The binder covers a patch of bacterial UlaG, an L-ascorbate metabolism protein of the beta-lactamase superfamily, that consists mostly of loops with a few helical residues. The binder itself is a 64-residue minibinder. Nothing here is measured: all structures and binding effects are computational predictions.

Target sequence: MRYTNQDGSQRSFPLKHVLRRQTGWHGERQPRSGRTGIPVPVVHNDGADLHQYQHDTLTWIGHSSFLLQLGGLNMLIDPVMSSSLGGVVPRNVAPGLSWSALPKKIDVVMITHNHRDHMDVPTLKKLGPHPLYLVPHGMRHWFLKNGFPQVQELEWWQQTQVGNAIMTFVPAQHWSRRGLMDMNTSWWGGFVMEHDGFRLYHAGDTAWFEGFRDIGRRCGPIDVAMLPIGAYAPRWFMRHQHMDPDDALKAFVALEAKLFVAMHWGTFKLTDEPLNEPPIRLRDLWHKLQLPQGRLAIPAIGQTLEFPRLDLSMALSAE

Starting binder: MLGEFDLEVNGKKYLVEVYSIWDDKTGEEVIAAVAWEGEKPKIKTFPPEATIAETLEKLEEKLR

Here is the predicted structure of the unmutated complex.
């Protein structure tokens, strides 16, 4: 059984498009964009404060990996701690929390889809069998077979409750694959996580699609939206599975979310844009459109955002 | 990732992924191609100063 996006589309990357990209088929060669070791903002975080917080927090580990402390639970979303993807794509910057900095007890691990930059097998093996793994439908057998007995599958719009927190798996415009015979045989999506009326959304990987309006309507009001802003160049090739900063702002508006938290940039060079370009474009766009500064967070790697809303008092002393 | 596709060599099919990565030793961007077998790379190659086509030829040679 192969799943499709809401518009019925399926991903296709024929070899001639890959070769055309290298040769500059549209009359323009894509610029070579950069180096590993490009500086991105980092905050030192040894994890000491994580067990002292008495409120909800969100810590950026890098790429799409977050530690979410919600309703007294320690939860990881798309954890990738490895120094490379498959020994091929090197990590540009160390994880924002080292293994020793993570809480000793991880209650929940959420996986948005099975791509290697979101589902990192070495990281999962080190996290071990004790967390509850919330995974897209089609992945449960793999988790059981590989020594993860606490696993629940979700289809789009399905919910599960862990303690006092509710997680809803929601649509995205993307795809799944790790091998020859498994393309689109598991779902892909995002998560809405809710405790006591406070709601966060992690988009996973997605292009722009109209379904953002449905997520906002059905699962909102969304207080915090973690939205991907990288992996977009060249646009003619990447737009079908990834947003650029313009699309991500469009998604933020369609969700009617209160806080934009940027992700999916600076850690792995996957596409043609410079590793540090995505946040520059997003800040420039935000400024050009005169949007409230308190509604945008571009965290440093390792930075912890604290809730409730002291950080979201967007008009603190602002005129 | 620049792209992915199926490649058949000696009647066996591989999932091939293509990346542009930074080689710290040369200070240059290189093309890497990987043929996967399960969760482990079966073969990977990133010849210096090679095009995507040349890199894929090298990968295919290594798979034979």
């Amino acid at each position: 059984m192969r799943y499709t996006n809401q518009d019925g589309s399926q991903r296709s990357f024929p070899l001639k498009h890959v070769l055309r990209r290298q040769t500059g088929w549209h009359g323009e060669r894509q610029p070579r964009s950069g180096r590993t070791g490009i500086p991105v903002p980092v905050v030192h975080n040894d994890g000491a404060d994580l067990h002292q917080y008495q409120h909800d927090t969100l810590t950026w580990i890098g790429h799409s990996s977050f530690l979410l402390q919600l309703g007294g639970l320690n939860m990881l979303i798309d954890p990738v701690m490895s120094s490379s993807l498959g020994g091929v794509v090197p990590r540009n910057v160390a994880p924002g929390l080292s293994w020793s900095a993570l809480p000793k007890k991880i209650d929940v691990v959420m996986i948005t889809h099975n791509h290697r930059d979101h589902m990192d097998v070495p990281t999962l093996k080190k996290l071990g069998p004790h967390p509850l793994y919330l995974v897209p439908h089609g992945m449960r057998h793999w988790f059981l077979k590989n020594g993860f007995p606490q696993v629940q599958e979700l289809e789009w719009w399905q919910q599960t409750q862990v303690g006092n927190a509710i997680m809803t798996f929601v649509p995205a415009q993307h795809w799944s694959r790790r091998g020859l015979m498994d393309m689109n045989t598991s779902w892909w999506g995002g998560f809405v996580m809710e405790h006591d009326g406070f709601r966060l959304y992690h988009a996973g990987d997605t292009a722009w699609f109209e379904g953002f309006r449905d997520i906002g309507r059905r699962c909102g009001p969304i207080d915090v939206a973690m939205l991907p802003i990288g992996a977009y160049a060249p646009r003619w090739f990447m737009r079908h599975q990834h947003m650029d900063p313009d699309d991500a702002l469009k998604a933020f508006v369609a969700l009617e979310a209160k806080l934009f938290v940027a992700m999916h940039w600076g850690t792995f060079k996957l596409t043609d844009e410079p590793l540090n370009e995505p946040p520059i474009r997003l800040r420039d766009l935000w400024h050009k459109l005169q949007l409230p500064q308190g509604r945008l967070a571009i965290p440093a790697i390792g930075q912890t955002l604290e809730f409730p809303r002291l950080d979201l008092s967007m008009a603190l002393s602002a005129e | 990732m620049l792209g992915e596709f199926d490649l058949e060599v000696n009647g066996k099919k591989y999932l091939v992924e293509v990346y542009s990565i930074w080689d710290d030793k040369t200070g240059e961007e290189v093309i890497a191609a990987v043929a996967w077998e399960g969760e482990k790379p079966k073969i990977k190659t990133f010849p210096p100063e090679a095009t995507i086509a040349e890199t894929l030829e090298k990968l295919e040679e290594k798979l034979r």

Each step tests mutations in the binder against the parent sequence, meaning the best design so far. Residues of UlaG are marked "target"; all others belong to the binder.

Step 1. What do K13E, Y14F, L15K and S20Q, all in strand 2, do together?

Prediction: The variant is predicted to bind worse. Neither it nor the starting design can be placed reliably on the target, so contacts offer no explanation. The mutations are dropped.

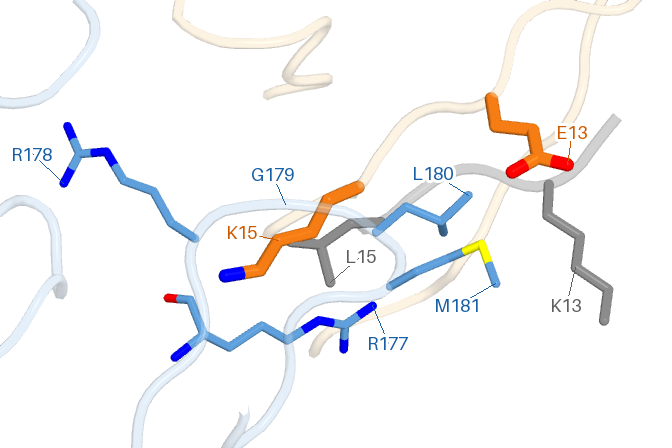
L15K and K13E with target residues R177 to M181; close-ups show old side chains in gray, new ones in orange and target residues in blue. Each close-up shows one of several predicted models, with close polar atoms joined by dashes; the discussion ignores those that don't recur across predictions.

Step 2. How does the loop mutation E39P fare?

Prediction: Computed binding goes down, and E39 stays. Proline removes a negative charge and restricts the backbone, but with no dependable pose the cause remains open.

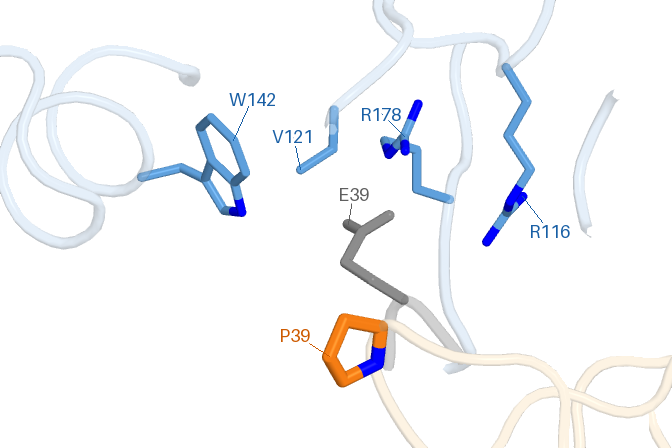
E39P with target R116, V121, W142 and R178.

Step 3. What follows from Y19R in strand 2?

Prediction: This mutation is predicted to be deleterious and is set aside. An aromatic ring gives way to a flexible, positive side chain, again without a trustworthy complex to interpret.

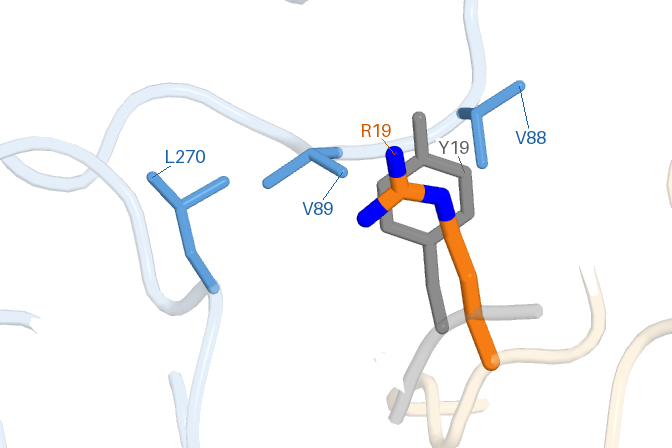
Y19R with target V88, V89 and L270.

Step 4. What is the effect of I43P in strand 4?

Prediction: The variant is predicted to bind far better and becomes the parent sequence. The binder now has a well-defined pose, in which P43 only grazes target G86, G87 and V88. So light a contact hardly explains the gain; proline may instead hold the backbone in a shape that suits this target loop.

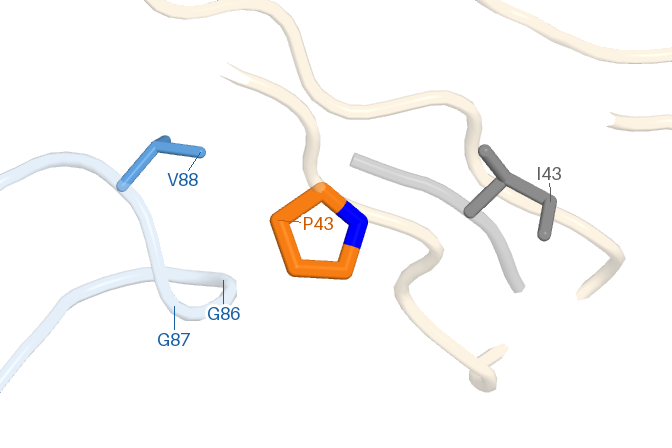
I43P with target G86, G87 and V88, the old binder overlaid on the new pose.

Step 5. What happens with D6Y in strand 1, Y19F in strand 2, E49D in a loop and I52S in helix 1?

Prediction: Computed binding goes down sharply, and the parent sequence is kept. In the parent, D6 forms a salt bridge with target R177 and touches target L180, Y19 lies against target V88 and V89, and I52 meets target Q22; E49 has no lasting contact. The variant has no reliable pose. Losing the charge pair or the hydrophobic isoleucine could be responsible, but neither is tested alone.

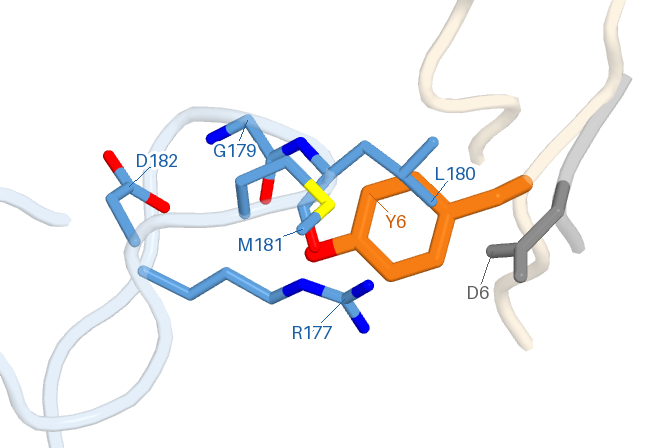
D6Y overlaid on the earlier pose, with target R177, G179 and L180.

Step 6. How do E4M in strand 1 and I21T in strand 2 affect the design?

Prediction: The pair is predicted to improve binding and is carried forward. E4 touches target F13 and pairs with target R177, whereas M4 rests against target H115, W175 and R177, whose rings and aliphatic carbons plausibly suit methionine. Position 21 trades target V88 for V89 and gains a hydrogen bond to the backbone of target K269.

The pose also shifts. L2 reaches target T271, E17 forms a salt bridge with target R116, and S20 bonds backbone to backbone with target L270, while some contacts with target V88 and L180 lapse. Neither mutation can take sole credit.

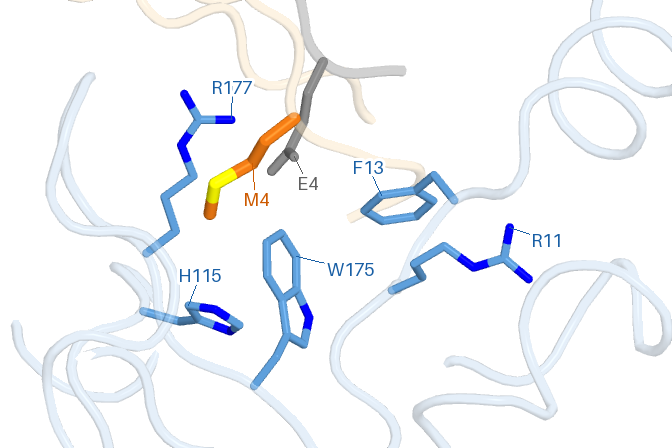
E4M with target F13, H115, W175 and R177.

Step 7. What does A32L do in strand 3?

Prediction: Computed binding goes up, and L32 joins the parent sequence. Alanine reaches only target V88, while leucine spans target V88 and V89, probably covering this hydrophobic patch more fully. V34 and P41 also settle against target V88, although T21 leaves target V89.

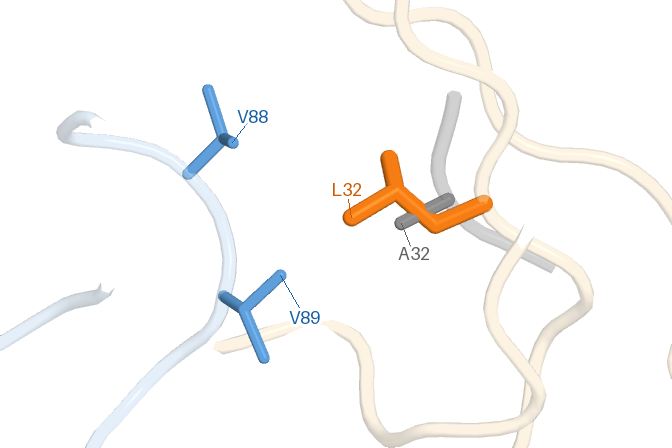
A32L with target V88 and V89.

Step 8. What comes of K13A, Y14V and L15M in strand 2, with E29A in strand 3?

Prediction: The set is predicted to be beneficial, and all four are kept. Position 13 stays against target L180, and position 14 still only brushes it. M15 retains leucine's contacts with target G179 and L180 but not R177. A29 keeps touching target S33, losing a hydrogen bond to its backbone and a contact with target R32.

These local losses do not explain the gain. It may arise elsewhere, as M1 meets target W175, F5 meets target F237, and the S20 backbone bonds to target K269.

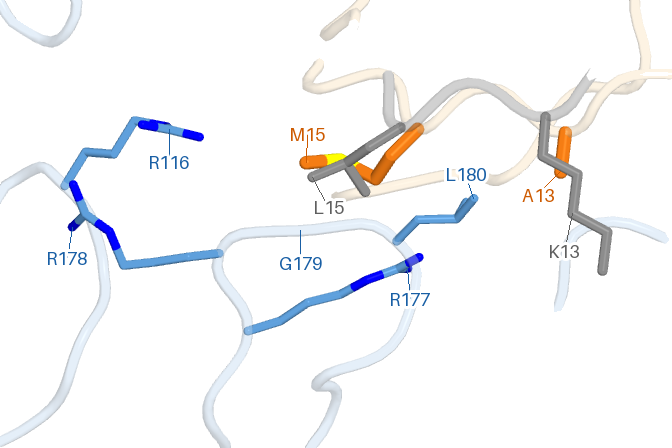
L15M and K13A with target R177, G179 and L180.

Step 9. How does the binder respond to Y19F and S20K in strand 2, plus the loop mutations D24L and A50K?

Prediction: It is predicted to bind worse, so the parent sequence stands. F19 keeps the contacts with target V89 and L270, and L24 the one with target P90. K20 gains a salt bridge with target D272 and reaches target T23 and W25, but gives up serine's hydrogen bonds to target K269. Backbone bonds from position 50 to target R32 and from G27 to target R35 also disappear. These losses may outweigh the new charge pair.

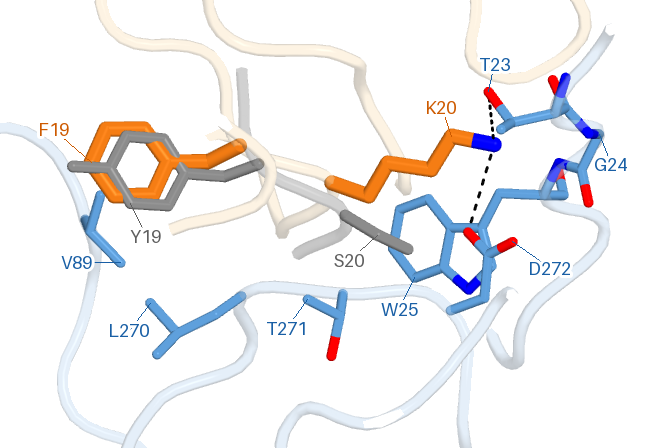
S20K and Y19F with target T23, W25, V89, L270 and D272.

Step 10. What is the result of E17Y in strand 2 with A29N in strand 3?

Prediction: The pair is predicted to impair binding severely and is discarded. Y17 hydrogen-bonds to target R116 and the backbone of target R178, but cannot reproduce glutamate's salt bridge with target R116. N29 touches target S33 as alanine does, yet nearby contacts with target R32, G34 and R35 are lost. Either change could contribute.

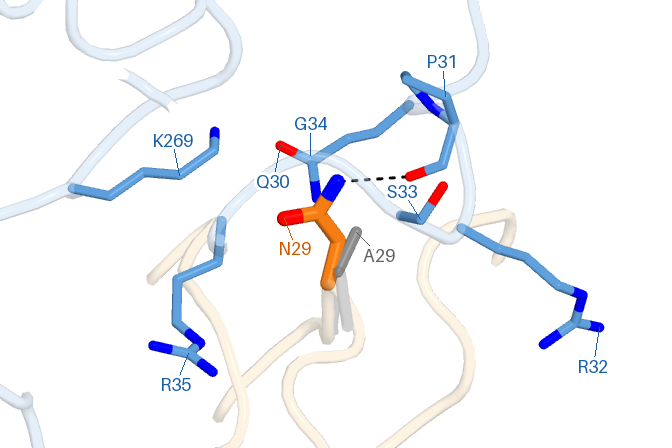
A29N with target R32, S33, G34 and R35.

Step 11. Where do S20E in strand 2 and G27D in strand 3 leave the design?

Prediction: Computed binding goes down steeply, and neither is kept. Serine's hydrogen bonds along target K269 to D272 vanish, and E20 sits near the negative charge of target D272. D27 preserves glycine's backbone bond with target R35 and adds packing there, so position 20 is the likelier cause.

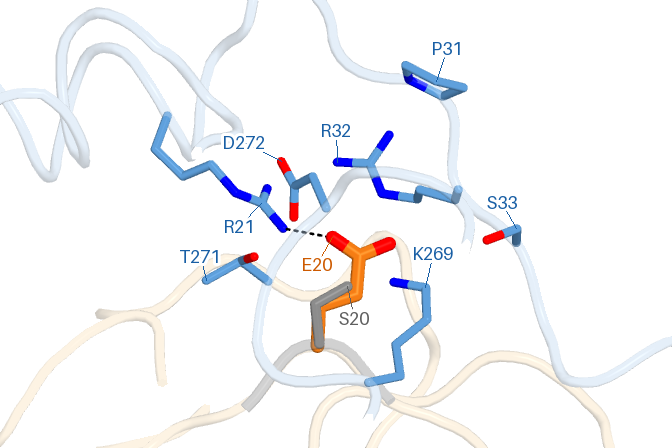
S20E with target K269, T271 and D272.

Step 12. How does A13W in strand 2 compare with the parent sequence?

Prediction: It is predicted to be roughly neutral, and A13 remains. Both side chains contact only target L180, which suggests that extra bulk finds little more to cover.

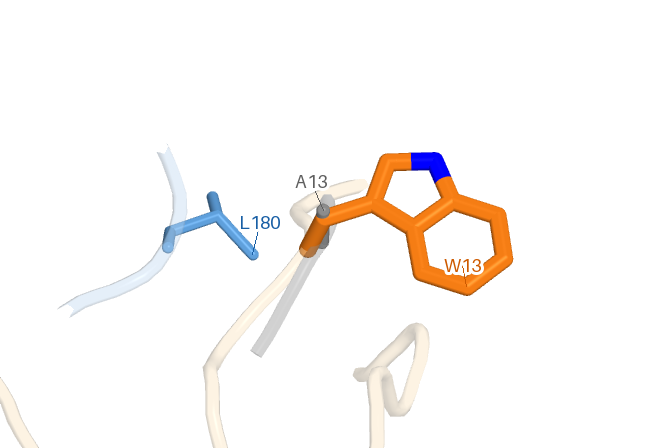
A13W with target L180.

Step 13. What happens on combining L2R in strand 1, A29T in strand 3, A50E in a loop and A53T in helix 1?

Prediction: The variant is predicted to bind far worse and is dropped. Its placement becomes uncertain. In the parent sequence, L2 lies against target T271, A29 meets target S33, the A50 backbone bonds to target R32, and A53 skims target V18 and R21. Arginine may suit leucine's site poorly, but the four effects cannot be separated.

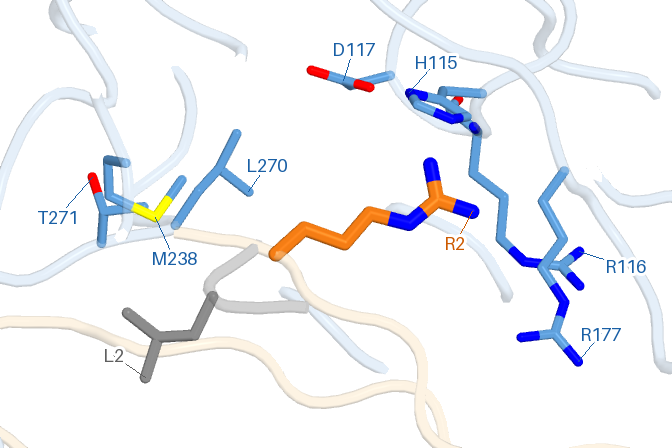
L2R overlaid on the earlier pose, with target H115, M238, L270 and T271.

Step 14. What about L2H in strand 1 and E28Y in strand 3, with I52F and A53I in helix 1?

Prediction: These mutations are predicted to be strongly deleterious, and none is retained. No dependable pose remains. In the parent sequence, E28 only brushes target G34 and A53 is similarly peripheral, while L2 rests on target T271 and I52 on target F237. Replacing these two aliphatic side chains with rings may spoil the fit, though no variant isolates either.

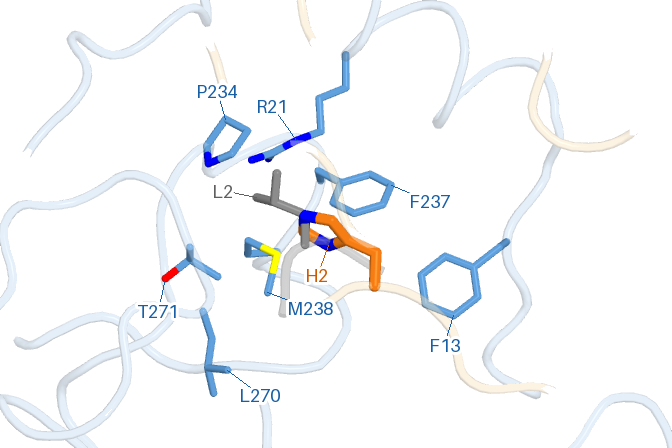
L2H with target F237, M238, L270 and T271.

The best design overall is that of step 8, which is predicted to bind far better than the start and has a confidently modelled interface. It carries E4M, K13A, Y14V, L15M, I21T, E29A, A32L and I43P.

Final binder: MLGMFDLEVNGKAVMVEVYSTWDDKTGEAVILAVAWEGEKPKPKTFPPEATIAETLEKLEEKLR

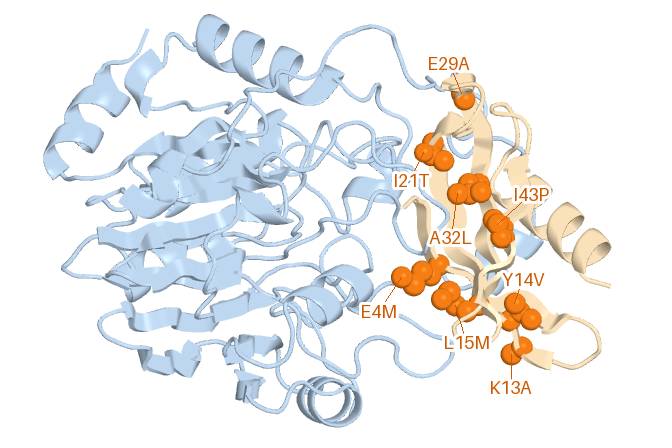
The final complex, with the target in pale blue, the binder in pale orange and side chains that differ from the start as orange spheres.

For this target, the predictions favor nonpolar cover over target V88 and V89. P43 and L32 have the clearest support, each being tested alone, and Y19, V34 and P41 complete the patch. Further modelled packing comes from M4 on target W175, M15 on target L180, L2 on target T271, F5 and I52 on target F237, and W22 among target R35, P90 and K269.

Around this packing, the predictions favor acidic side chains at positions 6 and 17, facing target R177 and R116, and small hydroxyl residues at 20 and 21 that hydrogen-bond along target K269 to D272. They argue against removing those acids, placing long or charged side chains at 20, or replacing the aliphatic residues at 2 and 52, although each of these cautions rests on variants with several mutations.